The target is a HIT domain-containing protein from the Terrabacteria group.

Target sequence: MDCIFCKIVNGEIPSKILFEDDLVMVIMDNNPTVNGHALIIPKKHYTDYQELTPEILEHIFEIAKTIGPKIMQKLNAESLTLLINYGEDQKVKHFHLHLLPNFSQRENTNLKSIDEIFTILKN

Starting minibinder sequence: MKELENGQVEIKVGDKQFDEILEIIREKKKEYGDKNPEEFFVAVMESMEKAGLSKILSENDEKIKVN

The predicted pose of the binder on its target:
């Protein structure tokens, strides 16, 4: 399997992990659009939305509810945008949910280093 | 209800909207069971859009660019 997210789940590629349980990982996006840009990734390989079970979709959103507000608080974000790409707009064919703090205000925000943001979010 | 072809689902949330989203997901789990996940997902996203919680963006809409 030549899937970058599967390699991240298996530990073959390092990632900055904000949360992990038996079903999902929450990691920092390596090419963030906004400070705190994170991904919720199921550990099982679901190519896209067509393969998601109701149980994994519910769990993904339960974790978004747990992690999203914490990210907002730690970054003093005014908003949180969740994004699901599908079809040709989904670049990696392993389902993932984007968490985008302050996406509506992104044009007025200077990006900080991923390491600095990760330190803030882990504390 | 038809398949989502190419596009995005944008969901803007504050704290209260997560409970509404999860309620929709759980209601659709009861309605659809586990036989057709594709129809389930689309039903959830459409229900969220009808409730004003999300916006379904197709290839004819201006897309949100993420890296």

All structures and binding outcomes here are computed, not measured.

Trial 1 mutates the binder's E to F at position 10 and F to Y at position 40. Predicted binding after these mutations is about the same. On the binder's first strand, E10 only grazes the target, whereas F10 lies against target T81, L83 and F103. In the second helix, Y40 keeps the old ring's contacts with target P54 and L57. The added packing brings no net gain, so the starting design remains the running best.

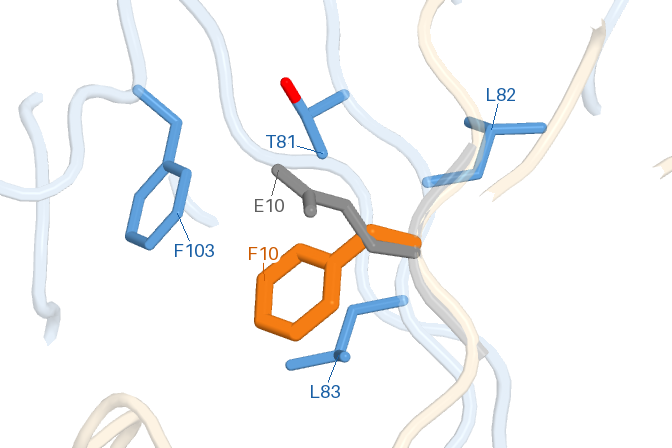
E to F at binder position 10, with the old side chain gray, the new one orange, and target T81, L82, L83 and F103 blue. Dashes in these pictures mark polar contacts in a single prediction; the description keeps to bonds found in a majority of the models.

Trial 2 makes F to L at position 18 and F to W at position 41. There is reason to expect that binding is neither stronger nor weaker. In the binder's first helix, F18 reaches target A64, K65, P69, L80 and L82, while L18 keeps only K65. Binder W41 holds on to target Y49, L57 and I84 but gives up L52 and F95. The pair is tolerated but not kept.

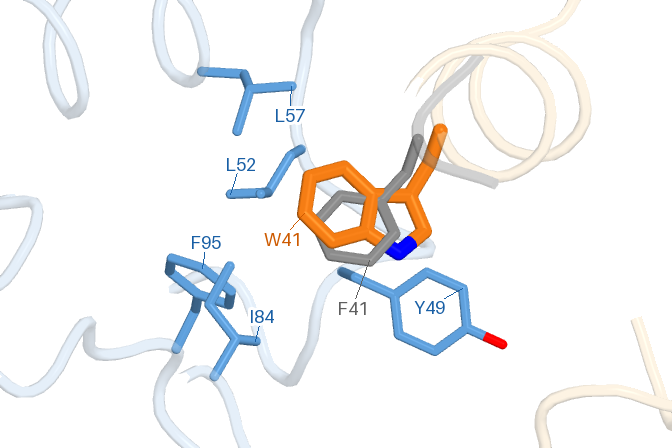
F to W at position 41, with target Y49, L52, L57, I84 and F95.

In trial 3, when E to K at position 5 and P to D at position 37 are applied, predicted binding should persist largely unchanged. Binder loop position 5 only skims target Y86 and G87 with either charge, which may be why the reversal is tolerated. Binder D37 settles against target L52, which the proline merely brushes. Neither mutation is carried forward.

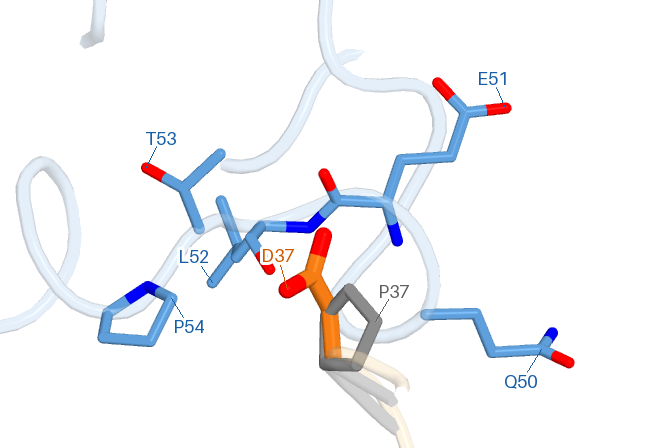
P to D at position 37, with target Q50 through P54.

Trial 4 puts G to A at position 7 and K to N at position 63 in place, and the binder is predicted to match the running best, which stays. Binder A7 preserves the backbone hydrogen bond to target Y86 and adds packing there. Target D89 loses both its hydrogen bond to binder G7 and its salt bridge to binder K63, so those links appear dispensable here.

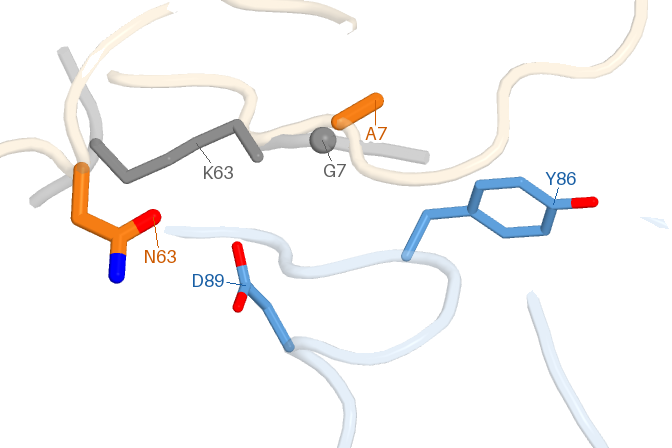
G to A at position 7 and K to N at position 63, with target Y86 and D89.

In trial 5, introducing N to F at position 6 and F to E at position 41 keeps predicted affinity about level. Binder position 6 trades its hydrogen bond to the backbone of target E88 for packing against Y86. Binder E41 lies along target Y49, Q50 and L52, leaving L57, I84 and F95. Binder I25 and V44 pick up target L57, perhaps compensating for the missing ring. The pair is set aside.

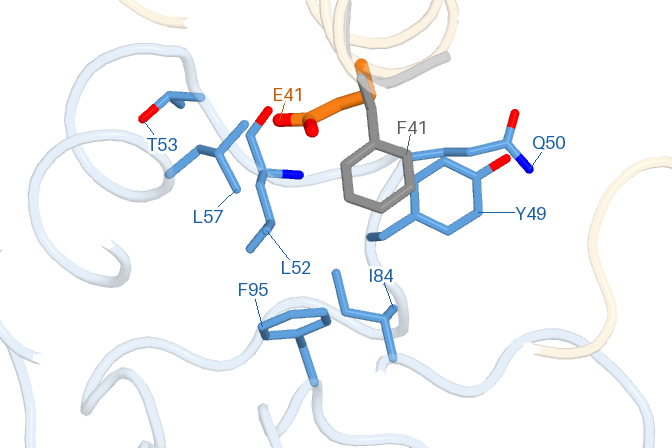
F to E at position 41, with target residues including Y49, Q50, L52 and L57.

Trial 6 is Q to N at position 8 and I to E at position 11, and the computed result is far weaker binding. Binder Q8 rests on target L83 and hydrogen bonds to N85, but the shorter N8 makes no lasting contact. Binder E11 loses the isoleucine's packing on target F61 and L82, along with the backbone bond to L82. Backbone bonds from binder L4 and G7 go too. A charge on this hydrophobic patch may loosen the whole strand pairing, though either mutation could be responsible. Both are dropped.

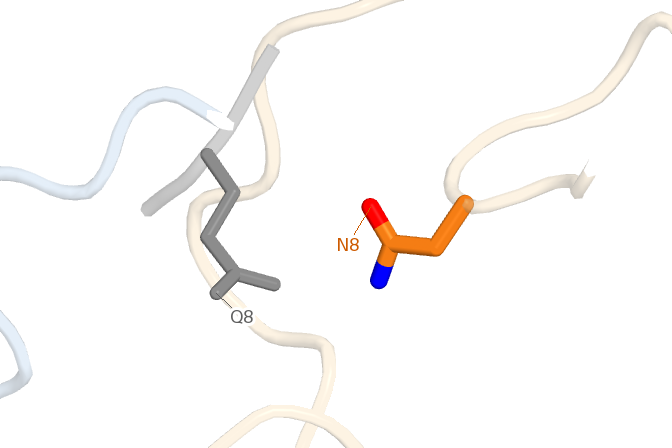
Q to N at position 8, with the old binder laid onto the new pose and no target residue near enough to draw.

Trial 7 tests K to Q at position 12 and E to D at position 38. Modelled binding afterward is about the same. Binder Q12 hydrogen bonds to and packs against target T81, which the lysine hardly reaches. The shorter D38 keeps target Q50 but loses Y49. Gain and loss may cancel, or both may be minor, and the running best is unchanged.

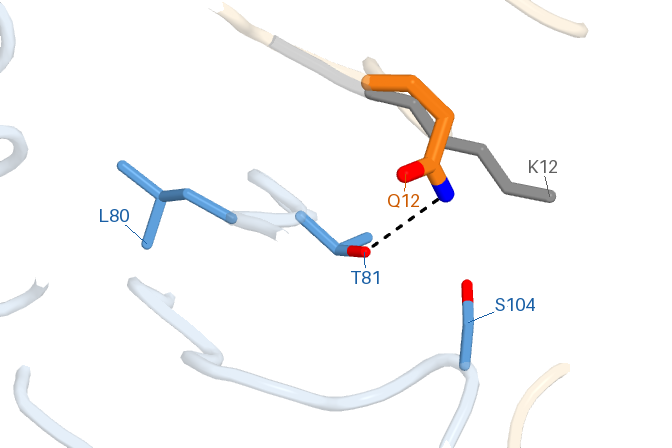
K to Q at position 12, with target L80, T81 and S104.

Trial 8 pairs F to I at position 18 with D to L at position 19, and there is reason to expect weaker binding. Binder I18 retains only target K65 from the phenylalanine's broad footprint, and L19 cannot form the aspartate's salt bridge to that lysine. Similar packing is lost harmlessly in trial 2, so the cost may come from isoleucine's branched shape, from position 19, or from the combination. Neither is kept.

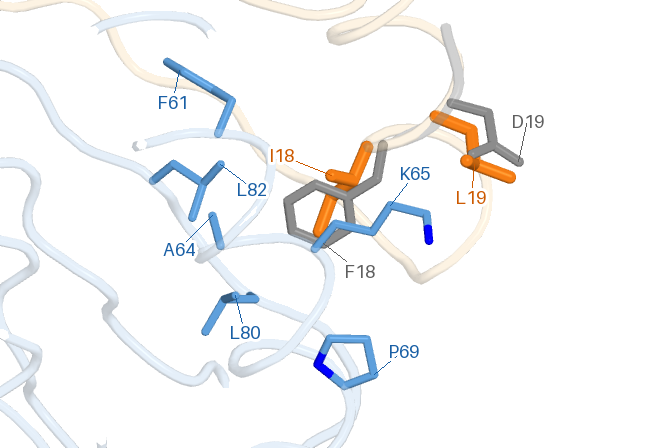
F to I at position 18 and D to L at position 19, with target F61, A64, K65, P69, L80 and L82.

In trial 9, when I to K at position 25 and P to L at position 37 are applied, predicted binding should weaken sharply. The variant cannot be placed reliably on the target, so its contacts are unknown. In the running best, binder I25 sits against target E58 and F61, while P37 is peripheral. Putting a charge beside the F61 ring is a plausible cause, and the variant is discarded.

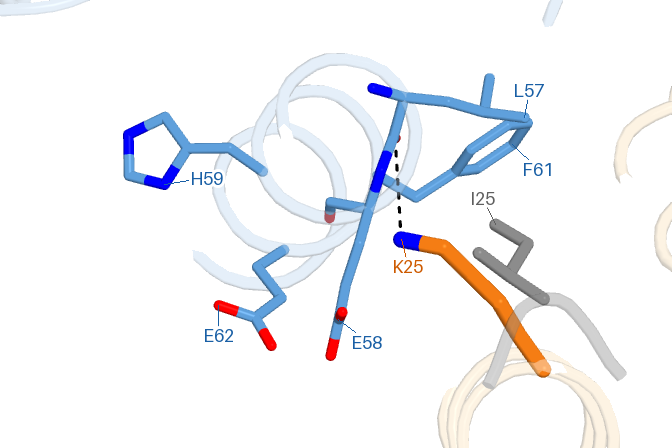
I to K at position 25, with target L57, E58, H59, F61 and E62.

With trial 10's L to F at position 4 and P to L at position 37 in place, the binder is predicted to outperform the running best. Binder F4 keeps the backbone bond to target Y49 and the packing on Y49 and Y86, where a ring may suit the tyrosines better. Binder L37 now leans on target E51. The credit cannot be divided, and both mutations are carried forward. Since L37 also appears in trial 9, K25 becomes the likelier culprit there.

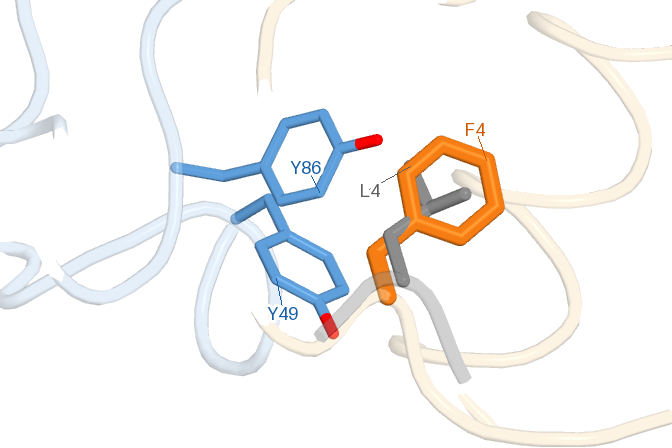
L to F at position 4, with target Y49 and Y86.

In trial 11, introducing D to I at position 19 and I to W at position 25 greatly lowers predicted affinity. Binder I19 loses the salt bridge to target K65. Binder W25 still meets target F61 but touches L57 in place of E58, and binder F41 loses target L52. Tryptophan may be too bulky for this spot, although the two mutations are not separated. The trial 10 design stays.

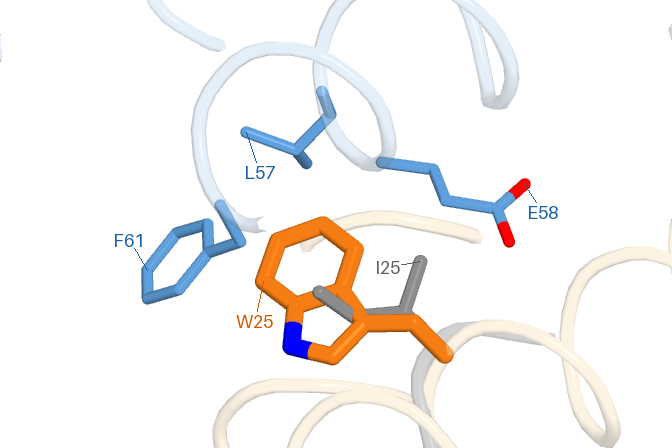
I to W at position 25, with target L57, E58 and F61.

Trial 12 is I to R at position 25 and L to K at position 37, for which computed binding is far weaker. No trustworthy bound arrangement emerges. The mutations replace hydrophobic side chains that meet target E58 and F61, and E51, respectively. As in trial 9, a long, charged residue at position 25 is a reasonable suspect, despite the target's nearby glutamates. Both are rejected.

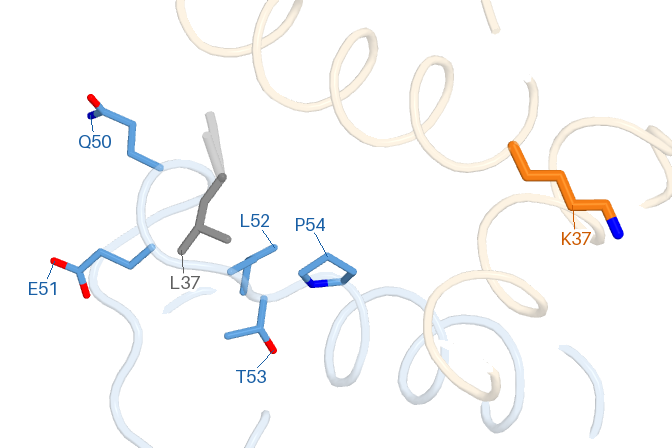
L to K at position 37, with the variant laid onto the earlier design's pose beside target Q50 through P54.

Trial 13 makes R to H at position 26 and G to L at position 33. Predicted binding after this is weaker. Binder R26 forms salt bridges with target E58 and E62, whereas the shorter, mostly neutral histidine scarcely reaches E58. Binder G33 brushes target P54, and L33 finds no stable partner. The lost charge pairing is a likely cause, though replacing a loop glycine could also strain the binder. Neither is kept.

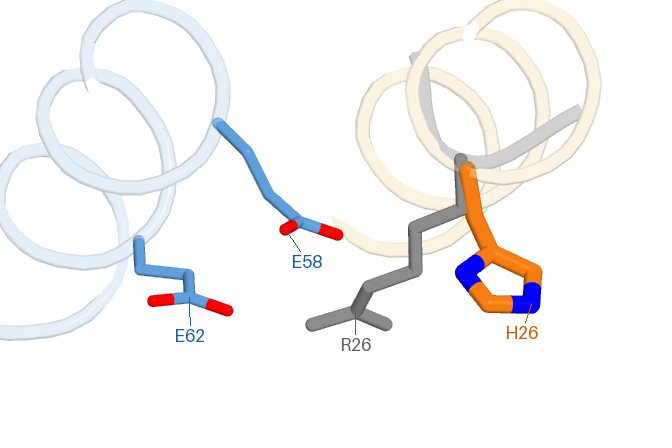
R to H at position 26, with target E58 and E62.

Trial 14 tests F to W at position 4 and V to F at position 66, and binding is expected to be neither stronger nor weaker. Binder W4 reproduces the contacts with target Y49 and Y86. In the binder's tail, V66 touches target L83 and L100, while F66 touches L83, N85 and H98. The larger side chains seem to fit without helping, so the running best stands.

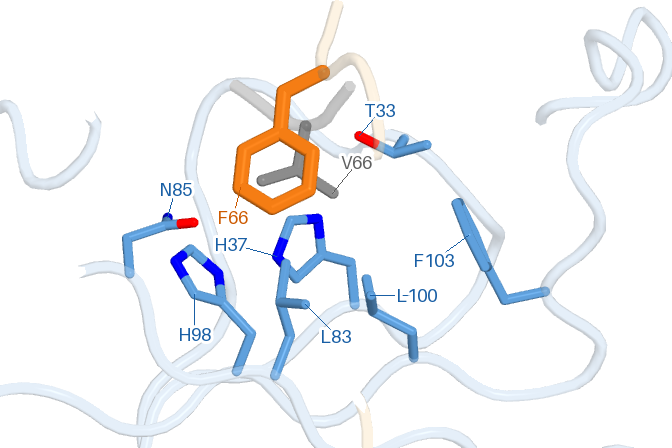
V to F at position 66, with target residues including L83, N85, H98 and L100.

In trial 15, when D to T at position 19 and V to Q at position 66 are applied, modelled binding should hold roughly steady. Binder T19 gives up the salt bridge to target K65. Binder Q66 stays on target L83, leaves L100 and hydrogen bonds to H98. Either the bridge matters little or the new bonding offsets its loss. The pair is not adopted.

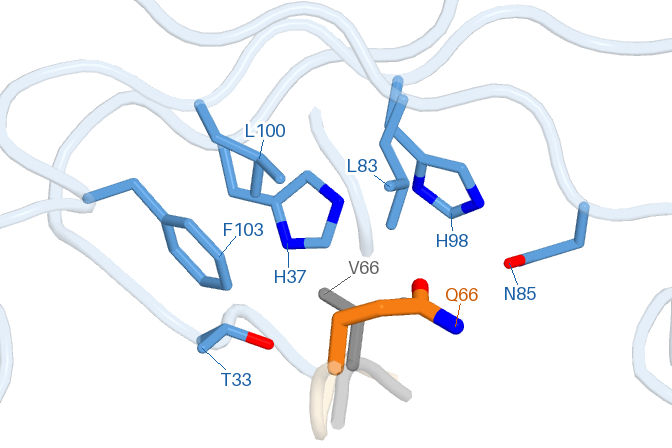
V to Q at position 66, with target residues including L83, H98 and L100.

Trial 16 puts V to M at position 42 and V to T at position 66 in place, and the binder is predicted to outperform the running best. Binder position 42 only grazes target Y49 before and after. Threonine is close to valine in shape but carries a hydroxyl, and T66 exchanges target L83 and L100 for a hydrogen bond to N85 and packing on H98. That polar fit is the visible explanation, but M42 could contribute within the binder. Both are carried forward.

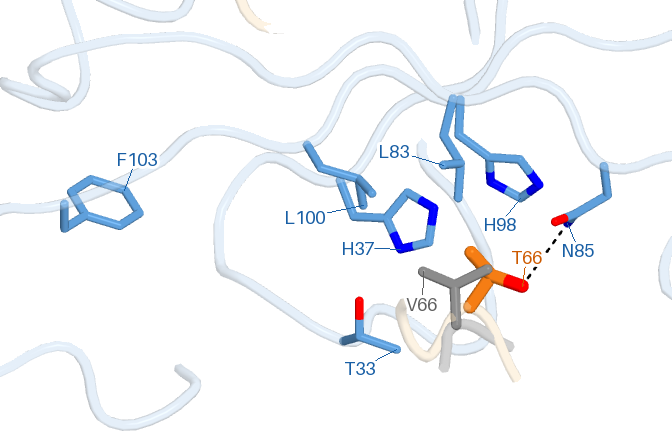
V to T at position 66, with target residues including L83, N85, H98 and L100.

In trial 17, introducing V to M at position 9 and T to Q at position 66 lowers predicted affinity. Binder M9 keeps the backbone bond to target I84 but loses the valine's packing on Y86. Binder Q66 touches target L83, N85 and H98 without the threonine's hydrogen bond. Binder E38 and M45 also come off target Y49 and I84, respectively. Either mutation could account for the drop, and neither is kept.

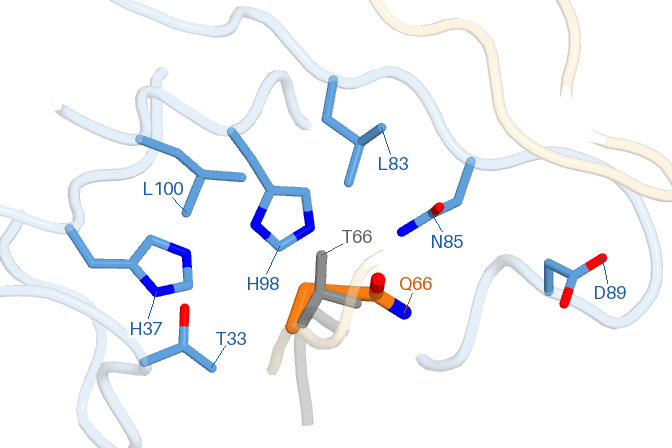
T to Q at position 66, with target residues including L83, N85 and H98.

Trial 18 is D to P at position 15 and D to Y at position 34, and computed binding is essentially unaltered. Binder loop position 15 has no persistent target contact either way. Binder Y34 removes a negative charge near target E55 but makes no lasting contact itself. Relieving that possible repulsion brings no evident benefit, so the pair is left out.

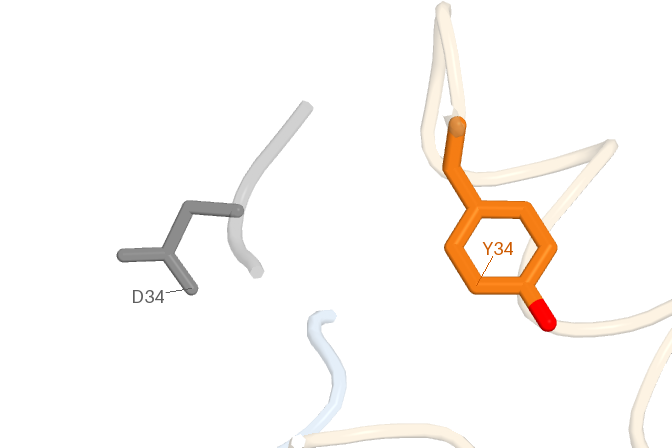
D to Y at position 34, with the old binder laid onto the new pose and no target residue near enough to draw.

The overall best is the trial 16 design, which is predicted to bind better than the start and has a confidently modelled interface. It carries L to F at position 4, P to L at position 37, V to M at position 42 and V to T at position 66.

Final sequence: MKEFENGQVEIKVGDKQFDEILEIIREKKKEYGDKNLEEFFMAVMESMEKAGLSKILSENDEKIKTN

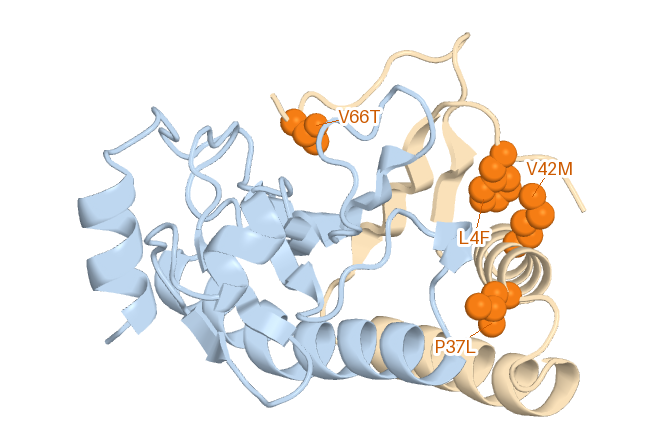
The final complex, with the target pale blue, the binder pale orange and the side chains that differ from the start as orange spheres.

For this target, the predictions favor a binder strand whose positions 7, 9, 11 and 13 pair with the backbone of target Y86, I84, L82 and L80. Along it, they favor keeping binder Q8 for target N85, and hydrophobic V9 and I11 for target Y86, F61 and L82. In the binder's first helix, they favor a medium-sized hydrophobic residue such as I25 against target F61, and positively charged R26 reaching target E58 and E62. Around that core, the gains come in pairs: an aromatic at binder position 4 with leucine at 37, and a small hydrogen-bonding threonine at 66 with methionine at 42.

Binder positions 5, 6, 10, 12, 40 and even 41 accept the substitutions tried, and extra contacts alone do not reliably improve predicted binding. Because every trial changes two residues, the cautions are inferences. The predictions argue most strongly against a positive charge or a bulky ring at binder position 25, and against shortening Q8 while placing a charge at 11. They also disfavor giving up the R26 salt bridges, stripping the contacts of F18 and D19 together, and lengthening V9 and T66 together.